# Fitting an antibody to the surface of LeuO

The antibody Fv considered here covers a largely polar surface of LeuO, a helix-turn-helix transcriptional regulator from Pseudomonadota. The patch spans several helices, their neighboring loops and a short strand.

Target sequence: MTDLCKLDLNLLKAFVVLLDECNVSRSAQRLSVTQPAMSGILNRLRESFNDPLFVRVQHGMQPTDRAIELGKIARQILTDTPLSTNTPQQAGCLK

Starting antibody: VH: EVQLEQSGAELMKPGASVKISCKATGYTSTAYDMEWIKQRPGHSLEWIGEIDSDENEIYYNEKVKGKVTFTADASSNTAYMQLSSLTSEDSAVYYCARIYGGRYYWGQGTTLTVSS VL: DIELTQSPATLSVTPGDSVSLSCRASQSVSSLLHWYQQKSHESPRLLIKYADQLMSGIPSRFSGSGSGTDFTLSINSVETEDFGVYFCQQIKGGPSTFGGGTKLDIK

Here is the predicted structure of the unmutated complex.
């Protein structure tokens, strides 16, 4: 349960980008990182949540049910966290 | 702003082949992912297939096996769908569609009429 | 292929009414279901992804619910701009498939 609340905002942003694109190459381009760096971020997210988050299917990469649910919370945390403050990770946390 | 511009309407005879284009504008990207959807009058939407740049793969609906070929030209940001051995059942509006930046963009559609 | 059955086929309402549109899948698609609006002579527009996630720019009177096999698109207080055809799409398995559509008409 500590998963999203313990991630820094950059990892949460990367997770949301992965959910938007469902594609590592496009996600890497959007975040201005290399594809290996993006794959490393995805692996860190997988380890943090103990979930594949995305699986390869006939239509490419598809989010798991847990990734979809976590995405709702991640977006809420990003919306509720003012960028102009040294904000602790408390808004929109999973229980 | 991303826009998908499709080639114009086509009137074709049975047995011919046609190539529909879909040009993406309003962004810089090396990815040329594209989905294609068919809509016959009085029928629902039908997924034809896609190009997925992540694995450099092309996926076709089994129902269109042998009918459809996808290609792309990254230098012009244009995707193509070729339909061969046309029949009246190929008469439809064909859409290209693409995810970019979390939004789902659709082309304006290309009407194909196959008439003997 | 996973079959999606939409009901009703046509729904006639007066602006201001609230409506619910049904989409049923022949097998579970989890939350991997999208809703589209198509107005006459236009391309489809994505309203809701993953069963209940409202797309940016879509009015808040639209909402989605459901998981597994039963899904609902709700419109609170229909406006004249909402008339058109609504489609559901599953992206879980096999070829992606669409429902037959529900036409939302003015009474």
């Amino acid at each position: 349960m500590t998963d999203l609340c313990k991630l820094d905002l950059n990892l949460l942003k990367a997770f949301v980008v992965l959910l938007d694109e469902c594609n590592v190459s496009r996600s890497a381009q959007r975040l201005s990182v290399t594809q290996p760096a993006m794959s490393g971020i995805l692996n860190r997210l997988r380890e943090s949540f103990n979930d594949p988050l995305f699986v390869r299917v006939q239509h490419g990469m598809q989010p798991t049910d847990r990734a979809i649910e976590l995405g709702k919370i991640a977006r809420q945390i990003l919306t509720d966290t003012p960028l102009s403050t040294n904000t602790p990770q408390q808004a929109g946390c999973l229980k | 702003e991303v826009q998908l511009e499709q080639s114009g309407a086509e009137l074709m005879k049975p047995g011919a082949s046609v190539k529909i284009s879909c040009k993406a504008t309003g962004y810089t990207s090396t990815a040329y992912d594209m989905e294609w959807i068919k809509q016959r009058p009085g029928h629902s939407l039908e997924w034809i297939g896609e190009i997925d740049s992540d694995e450099n793969e092309i996926y076709y609906n089994e129902k269109v096996k042998g009918k459809v070929t996808f290609t792309a030209d990254a230098s012009s940001n244009t995707a193509y769908m070729q339909l061969s051995s046309l029949t009246s059942e190929d008469s439809a509006v064909y859409y290209c569609a693409r995810i970019y930046g979390g939004r789902y963009y659709w082309g304006q559609g290309t009407t194909l009429t196959v008439s003997s | 292929d996973i079959e999606l059955t939409q009901s009703p086929a046509t729904l006639s309402v007066t602006p201001g009414d609230s409506v619910s549109l049904s989409c049923r899948a022949s097998q579970s698609v989890s939350s991997l279901l999208h809703w589209y609006q198509q107005k006459s002579h236009e391309s489809p527009r994505l309203l809701i992804k993953y069963a209940d996630q409202l797309m940016s720019g879509i009015p808040s009177r639209f909402s989605g619910s459901g998981s597994g096999t039963d899904f609902t698109l709700s419109i609170n207080s229909v406006e004249t701009e909402d008339f058109g055809v609504y489609f559901c799409q599953q992206i879980k398995g096999g070829p992606s498939t669409f429902g037959g559509g529900t036409k939302l008409d003015i009474k």

Nothing here is measured: the structures are predicted, and each effect on binding is a computed judgment of the modelled interface. Residues are numbered sequentially along each chain. Every design is made from, and compared with, the best one so far, called the parent.

## The heavy-chain loops and the light-chain rim

Q: Light-chain Gly94, in CDR-L3, only grazes target Gln58 and His59. What does Gly94Phe do?

A: The design ranks about level with the parent, so glycine stays. The ring rests against both target residues, but the added contact brings no evident benefit.

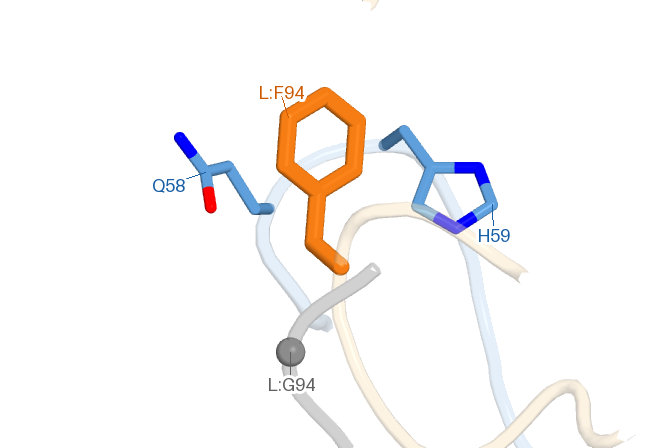
Light-chain Gly94Phe beside target Gln58 and His59, with the old side chain gray, the new one orange and target residues blue. In every panel, a dashed line is a polar contact in that particular model; the description keeps to bonds found in a majority of the models.

Q: Heavy-chain Asp33, in CDR-H1, hydrogen-bonds to target Asn23 and lies against target Arg26 in a salt bridge. How does Asp33Phe fare?

A: It is strongly disfavored by the calculation and is dropped. No reliable binding pose emerges, probably because a bulky, uncharged ring can replace neither polar interaction.

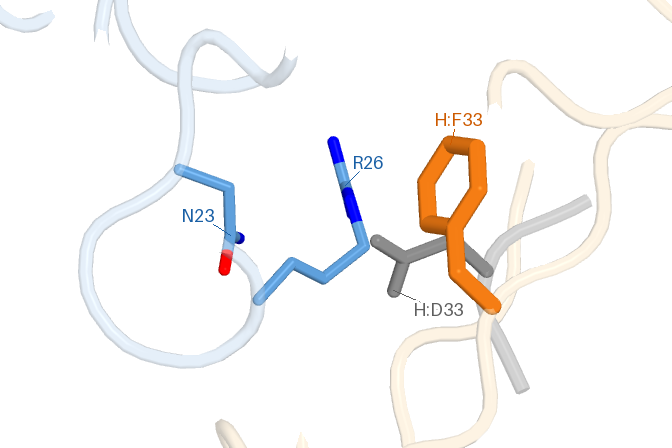
Heavy-chain Asp33Phe with target Asn23 and Arg26.

Q: Heavy-chain Ile99 brushes target Asp20, Glu21 and Arg26. Light-chain Asp52 forms a salt bridge with target Lys72, which light-chain Gln53 also touches. What follows from heavy-chain Ile99Leu with light-chain Asp52Glu and Gln53Glu?

A: The ranking hardly moves, and the parent stays. Leu99 meets target Glu21 and hydrogen-bonds through its backbone to Arg26. Glu52 keeps the bridge, and Glu53 pairs with target Arg75. Losses may offset these gains: light-chain Lys49 gives up its bridge to target Asp20, and light-chain Ile91 its backbone hydrogen bond to target Gln62.

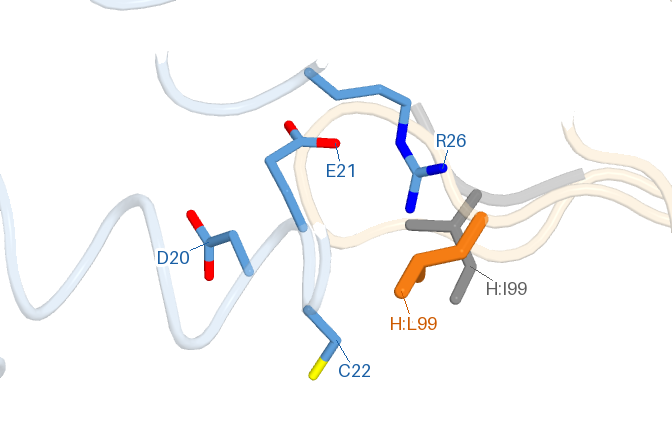
Heavy-chain Ile99Leu with target Asp20, Glu21, Cys22 and Arg26.

Q: In CDR-H2, heavy-chain Ser53 just reaches target Asn23, and heavy-chain Tyr59 leans on target Gln58. What happens with Ser53His plus Tyr59Leu?

A: The pair ranks lower and is not kept. The antibody cannot be placed with confidence, and either change could be responsible.

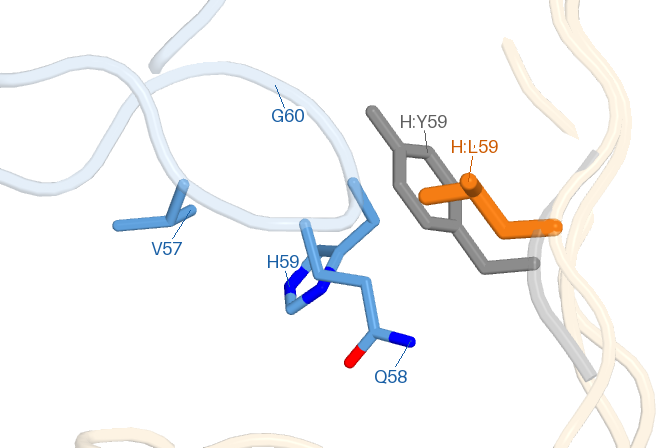
Heavy-chain Tyr59Leu with target Val57 through Gly60.

Q: Heavy-chain Ser29, in CDR-H1, hydrogen-bonds to target Gln29. What is the effect of Ser29Leu?

A: The change is computed to be unfavorable, so serine stays. The pose is uncertain, but leucine lacks a hydroxyl, making loss of the hydrogen bond a plausible cause.

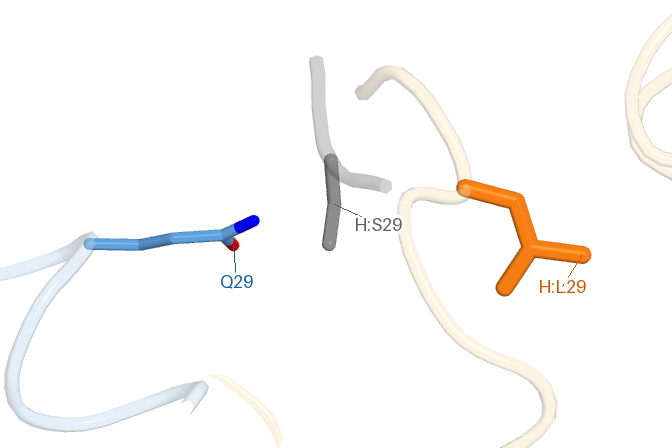
Heavy-chain Ser29Leu, laid onto the parent's pose, near target Gln29.

Q: Heavy-chain Ser29 and Thr30 both hydrogen-bond to target Gln29, and the backbone of heavy-chain Gly101 bonds to target Glu21. How do Ser29Arg, Thr30Arg and Gly101Ser fare together?

A: The calculation disfavors them, and all are dropped. No dependable pose results. Long, positive arginines may fit poorly near target Arg26, though the glycine change could also contribute.

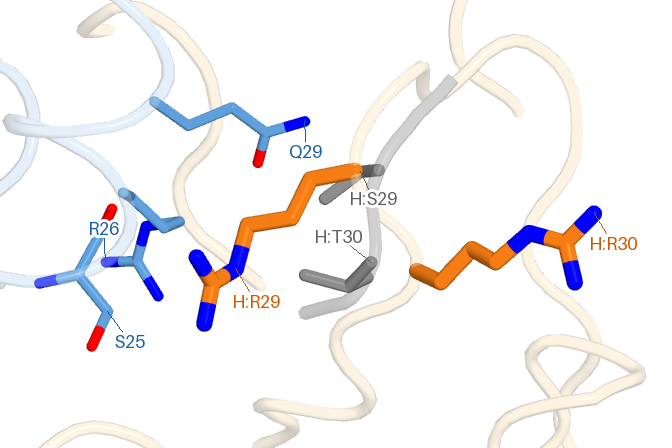
Heavy-chain Ser29Arg and Thr30Arg with target Ser25, Arg26 and Gln29.

## Along the target from Gln58 to Arg75

Q: Heavy-chain Tyr59 rests on target Gln58, while light-chain Ser31, in CDR-L1, skims target Asp65 and Ile68. What comes of heavy-chain Tyr59His with light-chain Ser31Leu?

A: This design ranks higher and becomes the parent. The new histidine hydrogen-bonds to the backbone of target Gln58, and the leucine settles against target Asp65 and Ile68. Heavy-chain Ser53 also gains a hydrogen bond to target Asn23. Both the polar bonds and the nonpolar cover for Ile68 may help, but their shares cannot be separated.

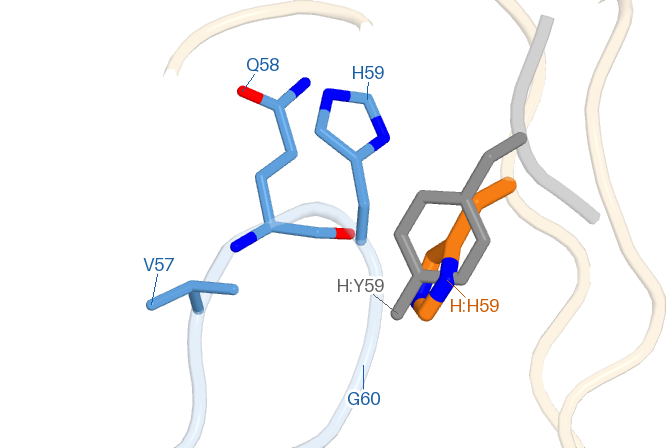
Heavy-chain Tyr59His with target Val57 through Gly60.

Q: Light-chain Leu32 sits against Pro63 in the target's strand. What does Leu32His do?

A: It is favored by the calculation and is carried forward. Histidine lies against target Gln62 and Pro63 and hydrogen-bonds to the Pro63 backbone. The ring probably helps by preserving close contact while adding a bond that leucine's side chain cannot make. The gain comes even though heavy-chain Ser53 loses its bond to target Asn23.

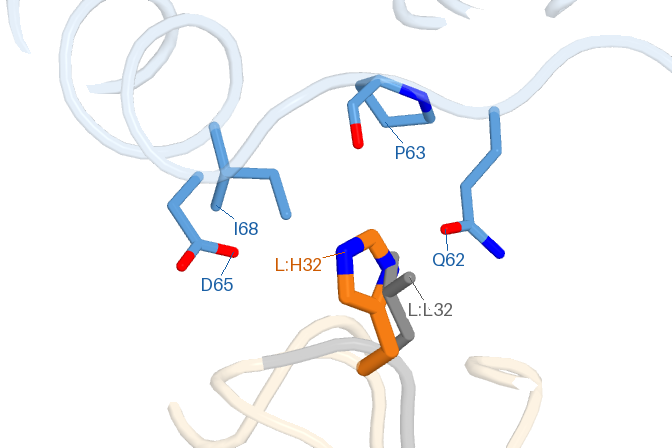
Light-chain Leu32His with target Gln62, Pro63, Asp65 and Ile68.

Q: Light-chain Lys49, a framework residue, lies near the similarly charged target Arg75. How does Lys49Glu compare?

A: It ranks lower, and lysine stays. Glutamate scarcely reaches Arg75, so reversing the charge yields no salt bridge. Light-chain Gln53 gains a hydrogen bond to the backbone of target Ile68, and the contacts leave the decline unexplained.

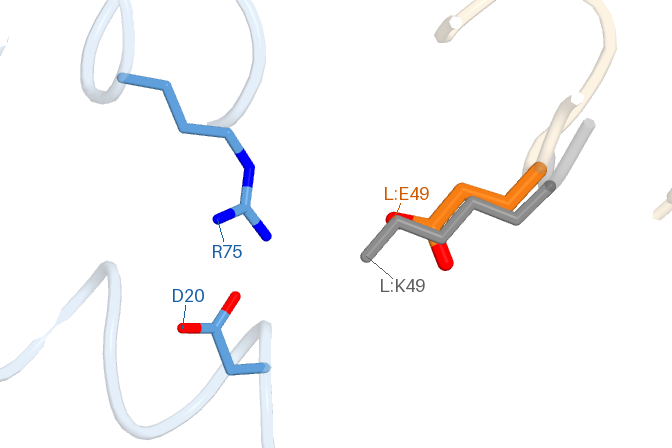
Light-chain Lys49Glu with target Asp20 and Arg75.

## The CDR3 loops and their neighbors

Q: Heavy-chain Ile99, in CDR-H3, makes only glancing contact with target Asp20, Glu21 and Arg26. What about Ile99Arg?

A: The change is computed to be about neutral and is not adopted. Arginine lies against target Glu21, and its backbone hydrogen-bonds to target Arg26. Repulsion between the two arginines may cancel any gain.

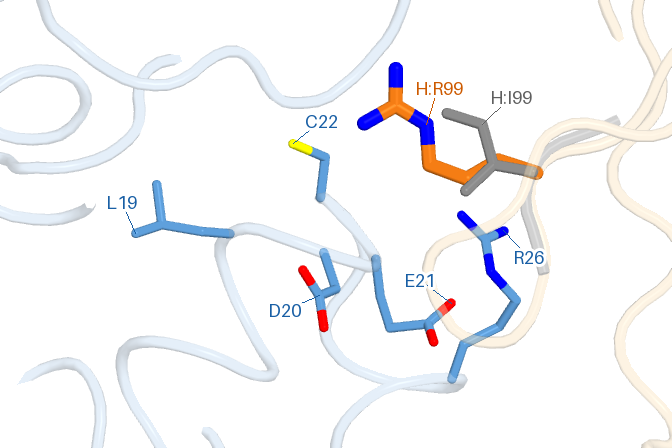
Heavy-chain Ile99Arg with target Leu19 through Cys22 and Arg26.

Q: Heavy-chain His59 touches target Gln58 and His59 and bonds to the Gln58 backbone. Light-chain Leu31 covers target Asp65 and Ile68. What results from heavy-chain His59Tyr with light-chain Leu31Phe?

A: The combination is computed to be unfavorable and is dropped. Phenylalanine keeps leucine's partners, but tyrosine retains only target His59, and light-chain Gln53 leaves target Lys72. These losses may outweigh a new backbone hydrogen bond from heavy-chain Gly102 to target Glu21 and a salt bridge from light-chain Lys49 to target Asp20.

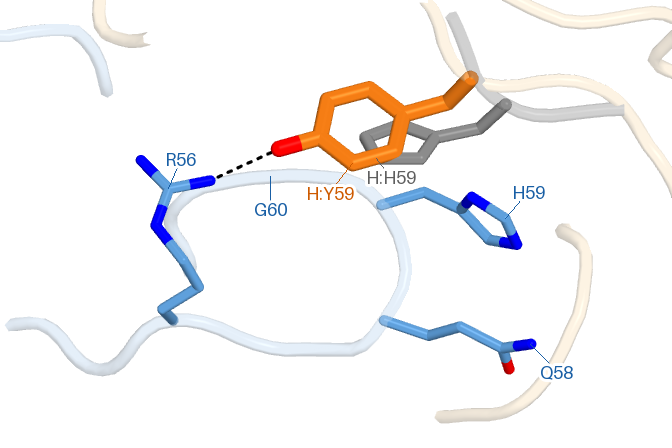
Heavy-chain His59Tyr with target Arg56, Gln58, His59 and Gly60.

Q: Light-chain Gly94 still has little contact with target Gln58 and His59. How does Gly94Met fare?

A: Methionine ranks lower and is not kept. It contacts both residues, but heavy-chain Asp54 loses its hydrogen bonds to the backbone of target Val24 and Ser25, and heavy-chain Glu55 parts from target Arg56. This particular side chain may shift the antibody at the expense of CDR-H2.

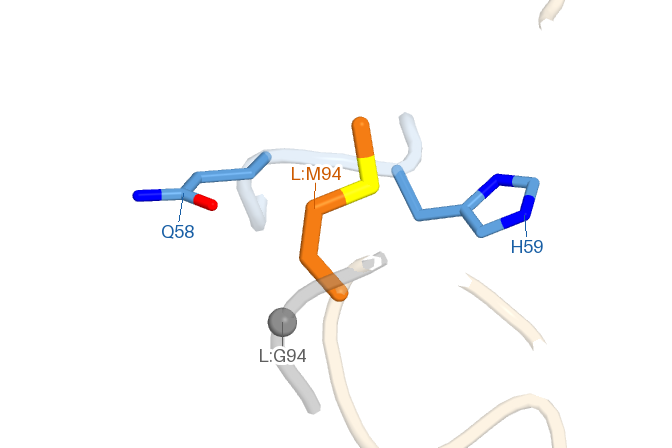
Light-chain Gly94Met with target Gln58 and His59.

Q: Heavy-chain Tyr100 grazes target Glu21, and heavy-chain Gly102 grazes target Asp20, Glu21 and Arg30. Light-chain His32 touches target Gln62 and Pro63, bonding to the latter's backbone. What do heavy-chain Tyr100Phe and Gly102Leu do alongside light-chain His32Tyr?

A: The design ranks far lower and is discarded. With no trustworthy pose, the cause is open. Leucine may distort CDR-H3, or tyrosine may be too long to reproduce histidine's bond.

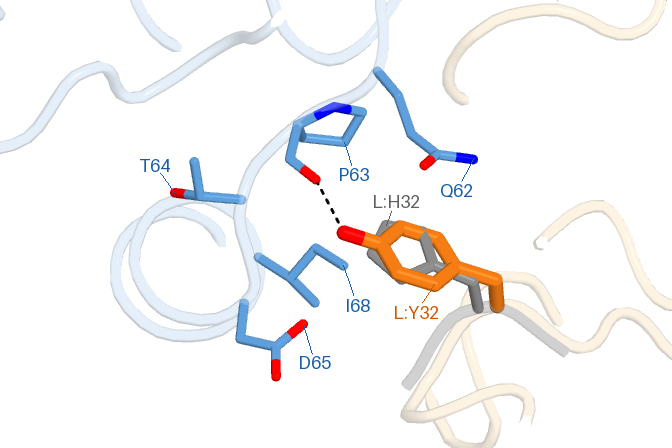
Light-chain His32Tyr with target Gln62 through Asp65 and Ile68.

## Around target Ser25 and His59

Q: Heavy-chain Asp54 touches target Asn23 and Val24, and hydrogen-bonds to the Val24 and Ser25 backbone and the Ser25 side chain. What is the effect of Asp54Leu?

A: It is disfavored by the calculation, so aspartate stays. Leucine rests against target Ser25 and Arg26 without hydrogen bonding, which suggests that nonpolar contact is a poor substitute for a carboxylate here.

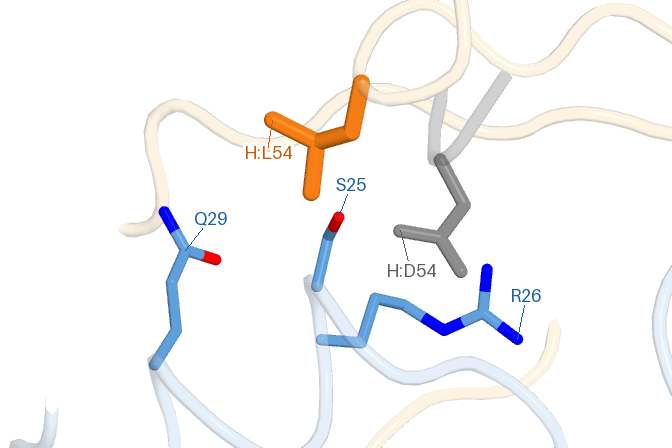
Heavy-chain Asp54Leu, with the parent laid onto the new pose, near target Ser25, Arg26 and Gln29.

Q: Heavy-chain Ile58 has no steady target contact. Heavy-chain His59 engages target Gln58 and His59, which light-chain Gly94 only brushes. How do heavy-chain Ile58Thr and His59Tyr fare with light-chain Gly94Phe?

A: They rank about even with the parent, which stays. Tyrosine touches only target His59, while phenylalanine covers both loop residues. Heavy-chain Asp33 loses its hydrogen bond to target Asn23, heavy-chain Asp54 its contact with that residue, and heavy-chain Trp47 its contact with target His59. The phenylalanine may compensate, but its effect is not isolated.

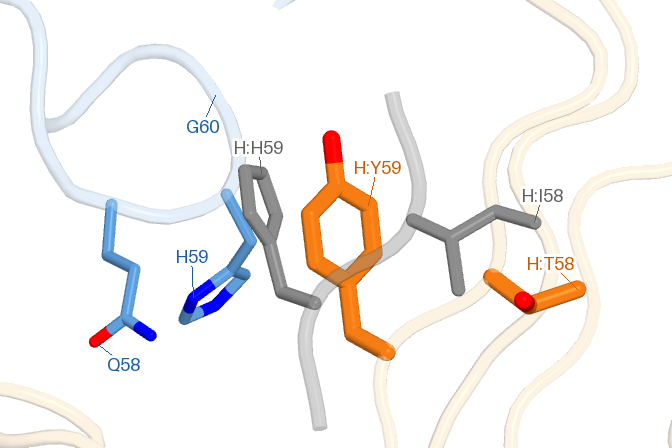
Heavy-chain His59Tyr and Ile58Thr with target Gln58, His59 and Gly60.

Q: Heavy-chain Ile99 skims target Asp20, Glu21 and Arg26. Light-chain Ile91 bonds through its backbone to target Gln62, and light-chain Gly94 grazes target Gln58 and His59. What comes of heavy-chain Ile99Arg with light-chain Ile91Thr and Gly94Phe?

A: The set is computed to be favorable and is kept. Thr91 preserves the backbone bond, Phe94 lies on target Gln58 and His59, and Arg99 sits near the like charge of target Arg26. Heavy-chain Asp33 loses its bond to target Asn23, and heavy-chain Trp47 and Glu50 leave target His59. These contacts do not readily explain the gain. Ile99Arg and Gly94Phe are each neutral when tried alone, so the threonine or the combination may be responsible.

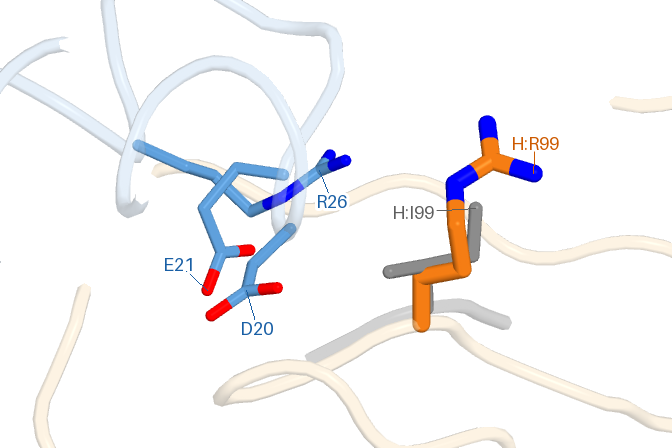
Heavy-chain Ile99Arg with target Asp20, Glu21 and Arg26.

## The whole interface

That last design is the best overall and ranks far higher than the start, with moderate confidence in its predicted interface. It carries heavy-chain Tyr59His and Ile99Arg, and light-chain Ser31Leu, Leu32His, Ile91Thr and Gly94Phe.

Final antibody: VH: EVQLEQSGAELMKPGASVKISCKATGYTSTAYDMEWIKQRPGHSLEWIGEIDSDENEIHYNEKVKGKVTFTADASSNTAYMQLSSLTSEDSAVYYCARRYGGRYYWGQGTTLTVSS VL: DIELTQSPATLSVTPGDSVSLSCRASQSVSLHLHWYQQKSHESPRLLIKYADQLMSGIPSRFSGSGSGTDFTLSINSVETEDFGVYFCQQTKGFPSTFGGGTKLDIK

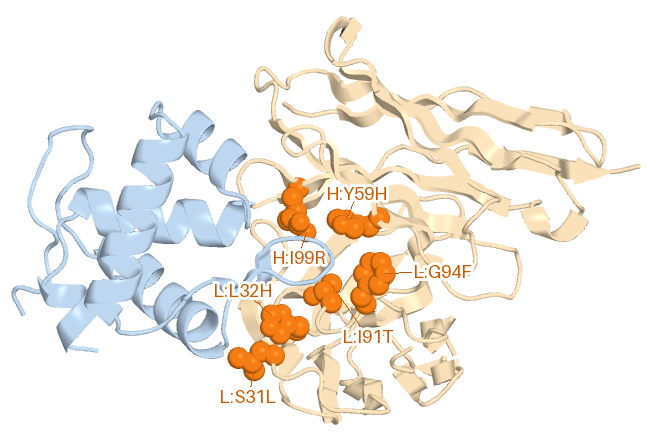
The final complex, with the target pale blue, the antibody pale orange and side chains that differ from the start as orange spheres.

On the heavy chain, the predictions favor short polar side chains: Ser29 and Thr30 for target Gln29, Asp33 for target Arg26, and Asp54 for target Ser25. On the light chain, the clearest gain is His32, a compact ring that hydrogen-bonds to the backbone of target Pro63. Nearby, light-chain Tyr50 covers target Pro63 and Ile68, and an acid at light-chain position 52 pairs with target Lys72.

Other preferences hold only in combination. These include a hydrogen-bonding histidine at heavy-chain position 59, a nonpolar leucine at light-chain position 31, and the trio of heavy-chain Arg99 with light-chain Thr91 and Phe94.

The predictions disfavor hydrophobic replacements at heavy-chain positions 29, 33 and 54, glutamate at light-chain position 49 and methionine at light-chain position 94. Overall, they favor adding contact with LeuO while preserving the polar partners of its Ser25, Arg26 and Gln29.